# An antibody Fv against a bacterial SPOR domain-containing protein

The site on this bacterial SPOR domain-containing protein posed a mixed chemical problem. Its strands carried aromatic rings that could both stack and hydrogen-bond, a helix offered greasy side chains, and arginines and lysines lay among them. An antibody Fv had to cover the nonpolar surface without stranding the polar groups.

Target sequence: MKKLIFALVLFSFSSLSHAYTYTCYRYASGHPTGTWISVKASSKSEAESKAYIRMKELGGRVDYAKCK

Starting Fv: VH: QVQLPESGPRLVKPSETLSLTCSVSGESVLSEGRGWTWIRQHPGKGLEWIGNIDRPGFTFYSPSLKTRLTISIDTSKNQFYLRLNSATAADTAVYYCARGTSSELFEGLKHYYMDVWGQGTTVTVSS VL: DIVMTQSPLSLPVTPGEPASISCRSSQSLLDSNGNNFLDWYLQKPGQSPQLLIYLASNRLSGVPDRFSGSGSGTYFTLKISRVEAEDVGVYYCMQTYLYPYTFGQGTKVEIK

Structure prediction before any mutation:
């Protein structure tokens, strides 16, 4: 079920995307690390892309991000 | 004040499952910015990281133990667990649980450090 | 796995004097953000480990300021400016750069 971020005025089913907060871990040299970031996205795939980009912007070594 | 007492059987027979509980008191196991970790120390040896589980359900396991290892959380009991199948004498150790607390590295990027440890529980794997 | 090597393995000290422990990693613990993923622990006799220093140089709240950490990349140092009797025990470095996290062999500090 997707939800409005604003006050719950609408009851439409699945017609609005809802952003979720994902916890995303940095992976480097084929290994997971204990370094993570929270991102908001409407899907796991979008979250992983955003986390990767953000980690690169912060100057960190990152091969990819994995989110939940 | 957070405390992490470990509990479980002190003697485990070879080939059986080693099962330990870490009871979290003083805060919720679901508290923000936390990771929950198992570490062990073999007799007369140094420390070995076993694995951890965080609030969103990520689990990370030592590769040497991965095929036998499960770490889990029970939110209703405020506990997290270590299950190590097919125990051998090499699993004899003192087992510690520890709380990981996040620190900010830079602009939202975070990393855990283990700031609170349990008192440890000795497990012997022997016939 | 990243191998952590401590030196010395045994360090007899006189109270009031400084002490220094080194830790070397088999690969760099410095990320491109400038963070060094190295923590220091003390395990006092009969006790569980306690965190002293995280990310190479950050002292955990409540840890006396006589403890300091420094270093970067593959070489790190824990210093005790004036050793006290309560500082005896085994000191461990641990890398948190990549899983699996790995510890050094330990440095036993004892009063001579």
């Amino acid at each position: 079920m997707k939800k409005l971020i604003f006050a719950l005025v609408l009851f439409s089913f699945s017609s609005l995307s809802h952003a979720y907060t994902y916890t995303c871990y940095r992976y480097a040299s084929g290994h997971p690390t204990g370094t993570w970031i929270s991102v908001k996205a409407s899907s796991k795939s979008e979250a992983e892309s955003k986390a990767y980009i953000r980690m690169k912007e912060l100057g960190g070594r990152v091969d990819y991000a994995k989110c939940k | 004040q957070v405390q992490l007492p470990e509990s479980g059987p002190r003697l485990v027979k070879p080939s059986e499952t080693l099962s330990l509980t870490c009871s979290v008191s003083g805060e919720s196991v679901l508290s923000e910015g936390r990771g929950w970790t198992w570490i062990r120390q073999h007799p007369g040896k140094g420390l070995e990281w076993i694995g951890n589980i965080d609030r969103p359900g990520f689990t990370f396991y030592s590769p040497s133990l991965k095929t036998r290892l499960t770490i889990s959380i029970d939110t209703s009991k405020n506990q997290f667990y270590l299950r190590l199948n097919s125990a051998t004498a090499a699993d004899t150790a003192v087992y510690y649980c520890a709380r990981g607390t996040s620190s900010e590295l830079f602009e939202g990027l975070k990393h855990y450090y283990m700031d609170v440890w349990g008192q440890g529980t000795t497990v012997t794997v022997s016939s | 796995d990243i191998v952590m090597t401590q030196s010395p393995l045994s360090l007899p000290v006189t109270p009031g004097e400084p002490a220094s422990i080194s830790c070397r990693s088999s690969q760099s613990l410095l990320d491109s953000n400038g963070n060094n993923f190295l923590d220091w622990y003390l395990q006092k006799p009969g006790q569980s480990p306690q965190l002293l220093i995280y990310l190479a140089s950050n002292r955990l709240s409540g840890v006396p300021d006589r403890f300091s950490g420094s270093g970067s990349g593959t070489y790190f140092t824990l210093k005790i400016s004036r050793v006290e009797a309560e500082d005896v025990g085994v000191y461990y470095c641990m890398q948190t750069y990549l899983y699996p996290y790995t510890f050094g062999q330990g440095t036993k500090v004892e009063i001579k």

Residues are numbered sequentially along each chain, without an antibody numbering scheme. All structures and binding effects here were computed, and none was measured.

## The CDR3 and CDR1 loops

Step 1, heavy Leu109Phe/light Tyr99Gly, made the Fv far less likely to bind, by the model. Heavy Leu109 had nestled against target Thr35, Met55 and Leu58, while light Tyr99 lay along target Pro32, Thr33 and Gly34 and hydrogen-bonded through its backbone to His31 and Pro32. The mutant could not be placed reliably. Crowding by phenylalanine or loss of the tyrosine ring could each have been responsible.

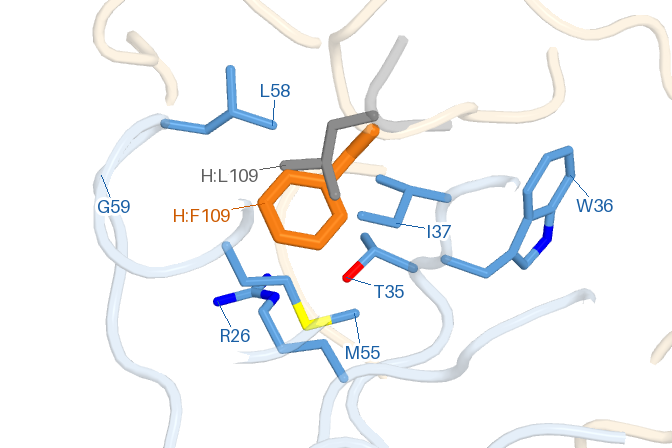
Heavy Leu109Phe near target Thr35, Met55 and Leu58, with the old side chain gray, the new one orange and target residues blue. Here and below, any dashes link polar atoms that lie close in one sampled model; a bond that most other predictions lack is treated as absent in the text.

In step 2, heavy Lys110Tyr left expected binding about the same and was not kept. Both residues rested against target Trp36 and made a backbone-to-backbone hydrogen bond with it, a bond that needs no particular side chain.

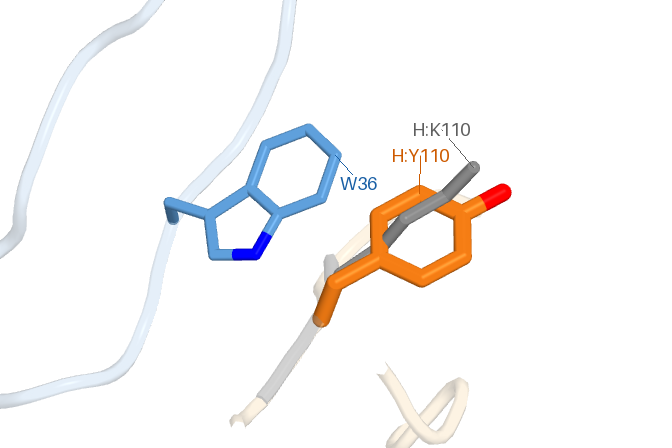
Heavy Lys110Tyr beside target Trp36.

Heavy Gly35Ile/light Phe37Tyr, in step 3, was expected to be a far stronger binder and became the running best. Light Phe37 had only grazed target Arg26 and Thr35, whereas the tyrosine could use its hydroxyl to hydrogen-bond to Arg26. Heavy Ile35 brushed target Tyr25, where glycine had made no lasting contact, and heavy Ser102 and Tyr112 gained hydrogen bonds to target Trp36. Neither mutation was tested alone, so the credit belonged to the pair.

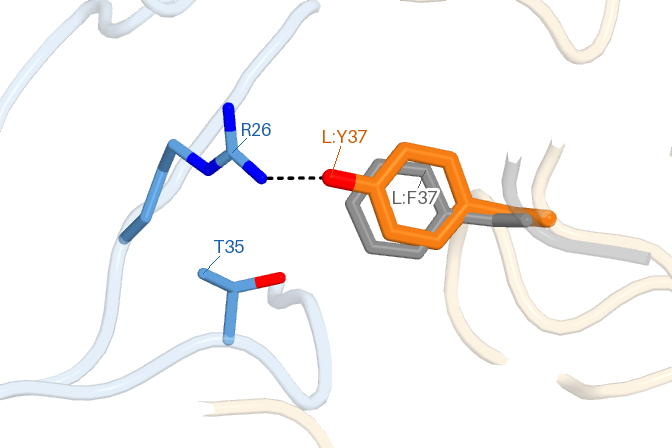
Light Phe37Tyr with target Arg26 and Thr35.

## Around target Tyr25 and Trp36

Step 4 introduced heavy Phe60Tyr, and the model rated binding far less likely. The phenylalanine in CDR-H2 had sat against target Tyr25 and Pro32, but the tyrosine variant had no dependable bound arrangement. This spot may have had little room, or no partner, for a polar group.

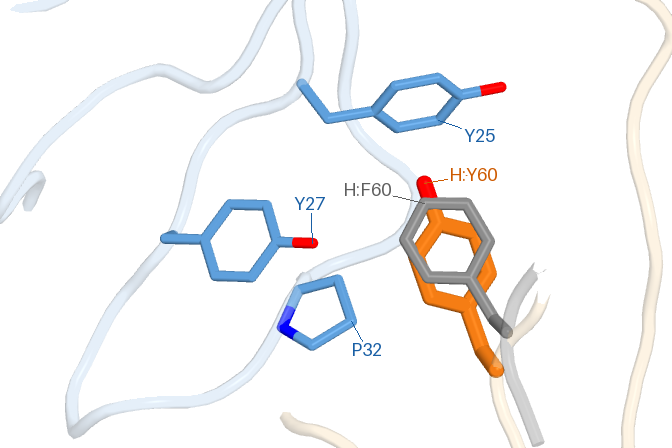
Heavy Phe60Tyr among target Tyr25, Tyr27 and Pro32.

With heavy Tyr112Phe, step 5 gave what was expected to be a far weaker binder. This CDR-H3 tyrosine had hydrogen-bonded to target Tyr25 and Trp36 while lying against both rings and Gly34. Without its hydroxyl the complex could not be modelled with confidence, suggesting that polar bonding mattered alongside ring contact.

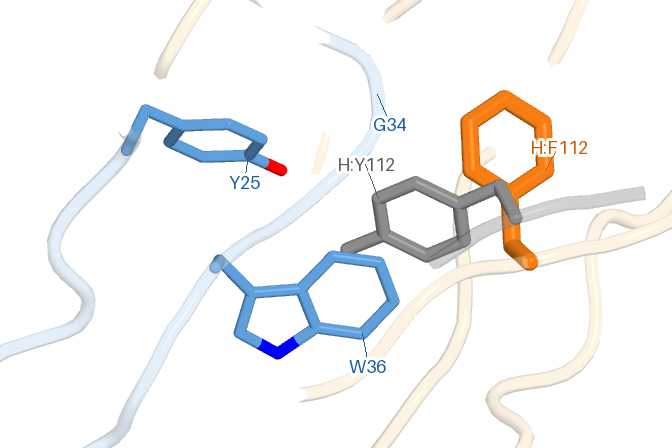
Heavy Tyr112Phe with target Tyr25, Gly34 and Trp36.

Step 6, heavy Asp54Trp/Tyr112Met, was less likely to bind, by the model. Both original residues had hydrogen-bonded to target Tyr25. Heavy Trp54 instead leaned on target Thr23 and Trp36, and heavy Met112 kept only contact with Trp36. Heavy Arg55 found new hydrogen bonds, but heavy Pro56 lost target Thr23 and heavy Phe58 lost Lys66 and Cys67. The new contacts apparently did not repay these losses.

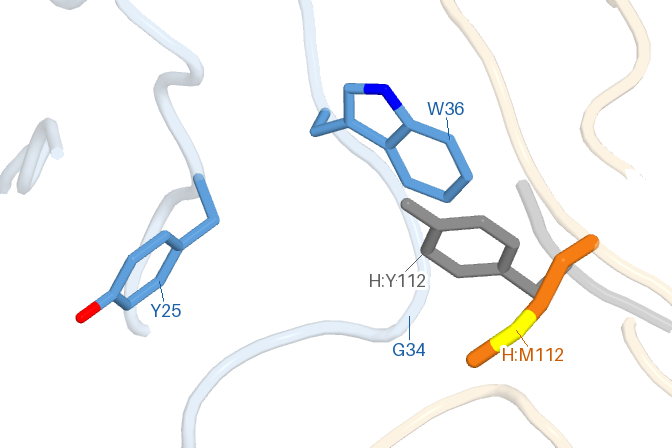
Heavy Tyr112Met with target Tyr25, Gly34 and Trp36.

For step 7, heavy Phe58Tyr/Gly108Met, a far weaker binder was expected. Heavy Phe58 had covered target Tyr25 and the strand from Lys66 to Lys68, and heavy Gly108 had skimmed target Trp36 and Ile37. No trustworthy complex emerged. Methionine might have crowded a tight CDR-H3 turn, though this step could not separate the mutations.

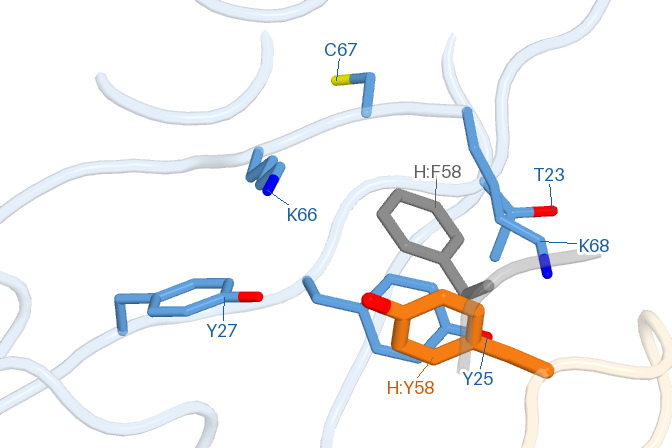
Heavy Phe58Tyr near target Tyr25, Lys66, Cys67 and Lys68.

## Charged groups at the interface

In step 8, heavy Glu107Gly was about as likely to bind as the running best, by the model, and was set aside. Glutamate had formed a salt bridge with Arg54 on the target helix and touched Leu58. Glycine hydrogen-bonded to Arg54 through its backbone, and heavy Leu109 picked up target Ile37 and Leu58, perhaps offsetting the loss.

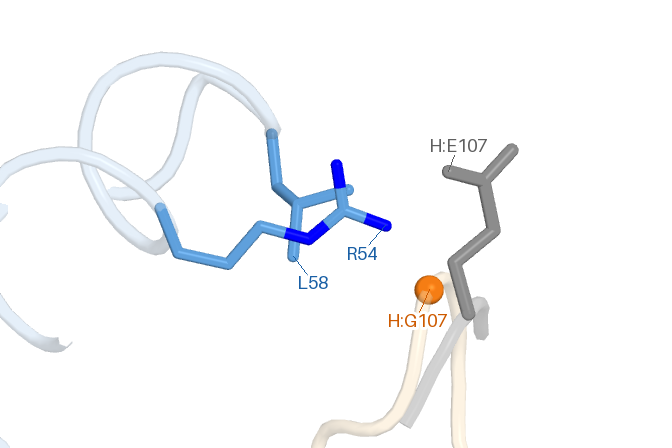
Heavy Glu107Gly beside target Arg54 and Leu58.

Heavy Pro56Thr/Tyr112Arg made step 9 far less likely to bind in the model. Heavy Pro56 had rested on target Thr23 and Lys68, and heavy Tyr112 had linked target Tyr25 and Trp36. The mutant's position on the target was uncertain. A flexible cation was plausibly a poor substitute for the phenol ring, although threonine may have contributed.

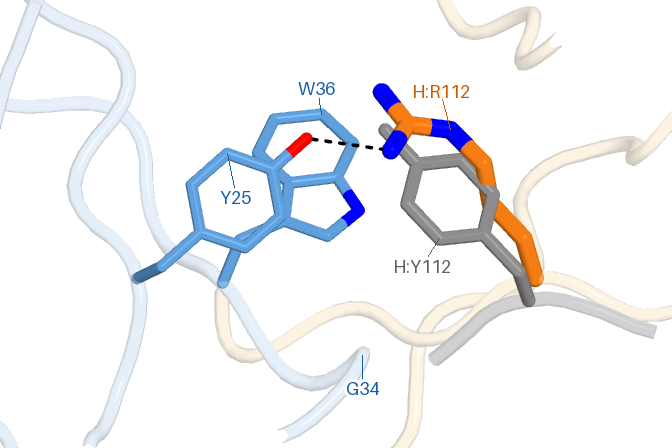
Heavy Tyr112Arg with target Tyr25, Gly34 and Trp36.

Step 10, light Tyr97Asp, was expected to be a stronger binder and became the running best. The CDR-L3 tyrosine had made only glancing contact with target Thr33 and Arg61, whereas aspartate formed a salt bridge with Arg61. A short acid seemed to suit this basic loop better than a little-used ring.

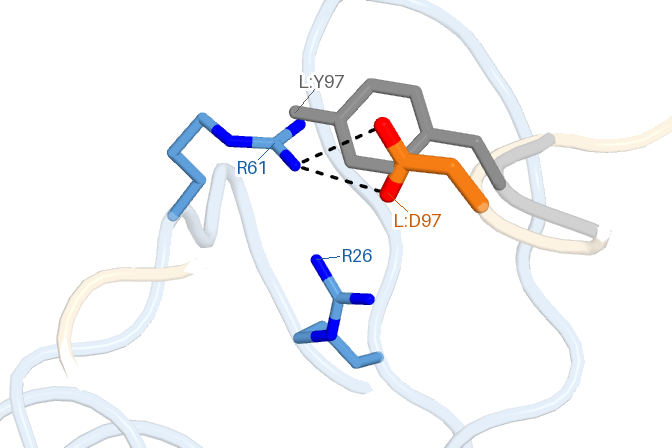
Light Tyr97Asp facing target Arg26 and Arg61.

## Heavy CDR2 along the target strands

The model judged step 11, heavy Phe58Tyr/Phe60Gln, far less likely to bind. Both phenylalanines had pressed against target Tyr25, and neither replacement kept a lasting target contact. Heavy Pro56 also lost target Thr23, and heavy Tyr112 slipped off Tyr25. Given step 4, polarity at heavy position 60 was a reasonable suspect, though it was not isolated here.

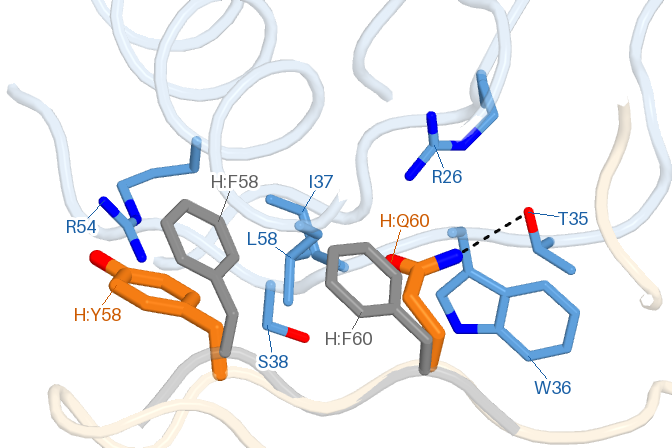
Heavy Phe58Tyr/Phe60Gln, with the old binder laid onto the new pose and target Arg26, Trp36, Arg54 and Leu58 among the residues drawn.

Step 12, heavy Pro56Asn/Phe106Leu, brought no real change in expected binding and was not carried forward. Heavy Asn56 replaced proline's nonpolar contacts with hydrogen bonds to target Thr23 and, through its backbone, Lys68, while heavy Gly57 lost its own bond to Lys68. Heavy Leu106 met target Leu58 as phenylalanine had. The exchanges appeared to balance.

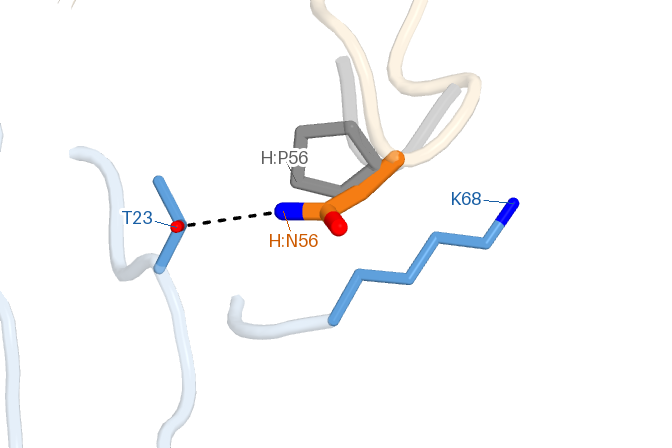
Heavy Pro56Asn with target Thr23 and Lys68.

## Light CDR1 at the end of the target helix

In step 13, heavy Ser102Ala/light Ser32Tyr was more likely to bind, by the model, and took over as the running best. Light Ser32 had hydrogen-bonded to the backbone of target Gly59. Tyrosine spread across target Arg26, Met55, Leu58, Gly59 and Gly60 and bonded to the Met55 backbone. Heavy Ala102 still touched target Trp36 but lacked serine's hydrogen bond. The wider coverage was a plausible source of the gain, though the mutations were only tested together.

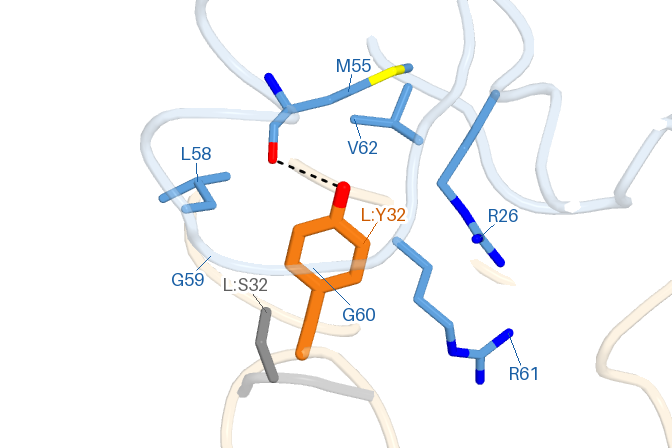
Light Ser32Tyr near target Arg26, Met55, Leu58, Gly59 and Gly60, with the old binder laid onto the new pose.

A weaker binder was expected from step 14, light Asp31Arg/Tyr32Phe. Light Asp31 had formed salt bridges with target Arg26 and Arg61, so arginine put positive charge beside positive charge. Light Phe32 lost target Met55 and Gly59, including the hydrogen bond, and light Asp97 lost its bridge to target Arg61. Repulsion and the missing hydroxyl could both have contributed.

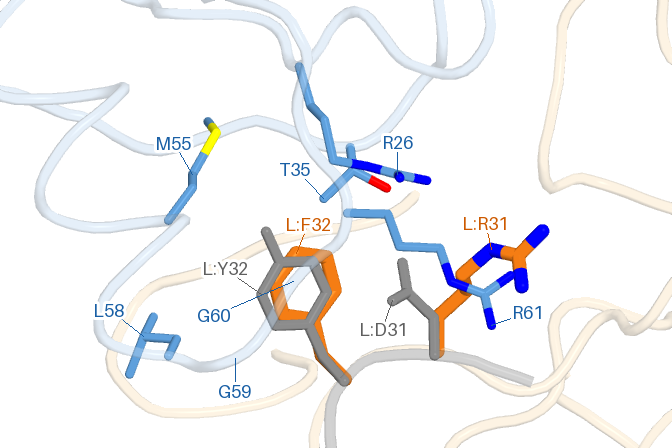
Light Asp31Arg/Tyr32Phe with target Arg26, Met55 and Arg61.

## Aromatic residues facing the strands

Step 15 tested heavy Phe58Tyr alone; it was about as likely to bind, by the model, and the running best stood. The ring stayed against target Tyr25 and Lys66 to Lys68, losing Thr23 but gaining a hydrogen bond to the Lys66 backbone. This tolerance pointed toward the accompanying mutations in steps 7 and 11, although the background had since changed.

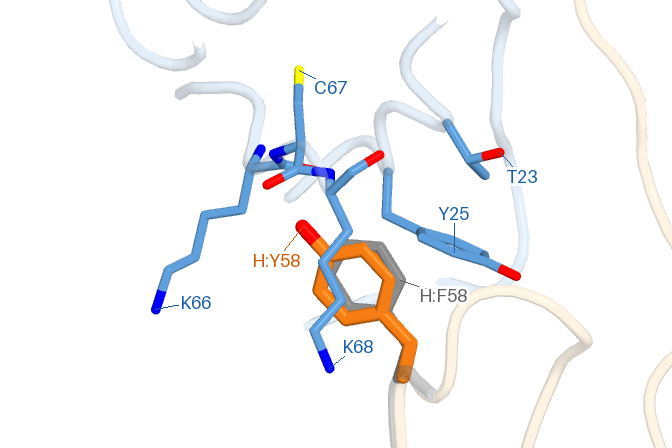
Heavy Phe58Tyr with target Thr23, Tyr25, Lys66, Cys67 and Lys68.

Heavy Tyr112Phe/light Tyr101Arg, in step 16, was expected to be a weaker binder. Heavy Phe112 stayed against target Tyr25 and Trp36 but hydrogen-bonded to neither. Light position 101 merely skimmed target Gly34 with either side chain. Together with step 5, this suggested that the missing hydroxyl was costly even when the ring stayed in place.

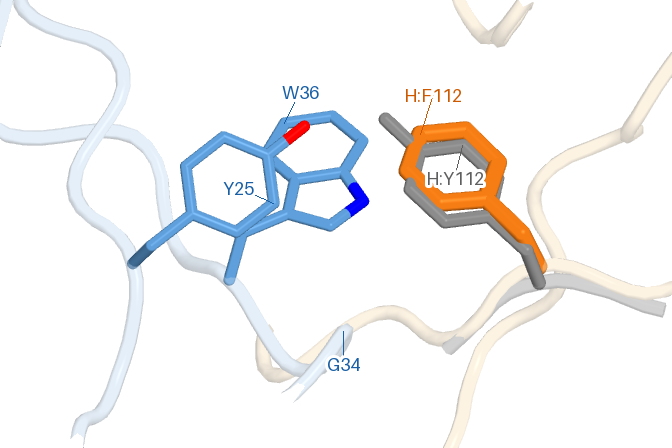
Heavy Tyr112Phe with target Tyr25, Gly34 and Trp36.

## What the target asked of a binder

The best design came from step 13 and carried heavy Gly35Ile/Ser102Ala and light Ser32Tyr/Phe37Tyr/Tyr97Asp. Its interface was modelled with confidence, and it was expected to be a far stronger binder than the start.

Final Fv: VH: QVQLPESGPRLVKPSETLSLTCSVSGESVLSEGRIWTWIRQHPGKGLEWIGNIDRPGFTFYSPSLKTRLTISIDTSKNQFYLRLNSATAADTAVYYCARGTASELFEGLKHYYMDVWGQGTTVTVSS VL: DIVMTQSPLSLPVTPGEPASISCRSSQSLLDYNGNNYLDWYLQKPGQSPQLLIYLASNRLSGVPDRFSGSGSGTYFTLKISRVEAEDVGVYYCMQTDLYPYTFGQGTKVEIK

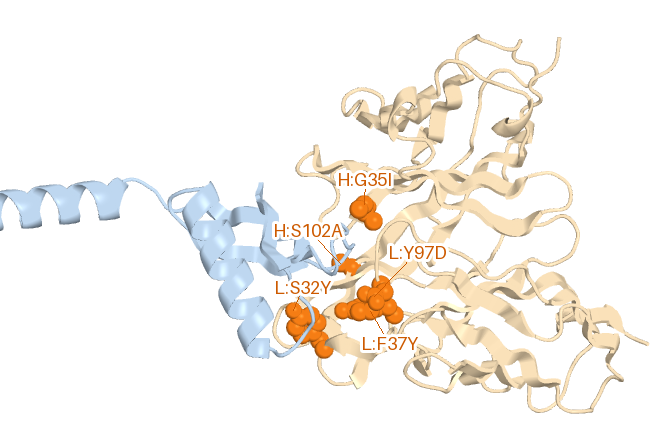
The final complex, with the target pale blue, the binder pale orange and the side chains that differ from the start as orange spheres.

On the strands, the predictions favored surrounding target Tyr25 and Trp36 with rings and matched hydrogen bonds: tyrosine at heavy 112, phenylalanine at heavy 60, and either at heavy 58. Around target Arg26 and Arg61 they favored acids at light 31 and 97, with tyrosines at light 32 and 37. The best design also kept heavy Asp54, heavy Leu109 and light Tyr99, which were changed only in unfavorable pairs. Heavy 56, 106, 107 and 110 tolerated the substitutions tried.

The predictions argued against removing the hydroxyl of heavy Tyr112, adding polarity at heavy 60 and, on paired evidence only, facing the target's arginines with another positive charge.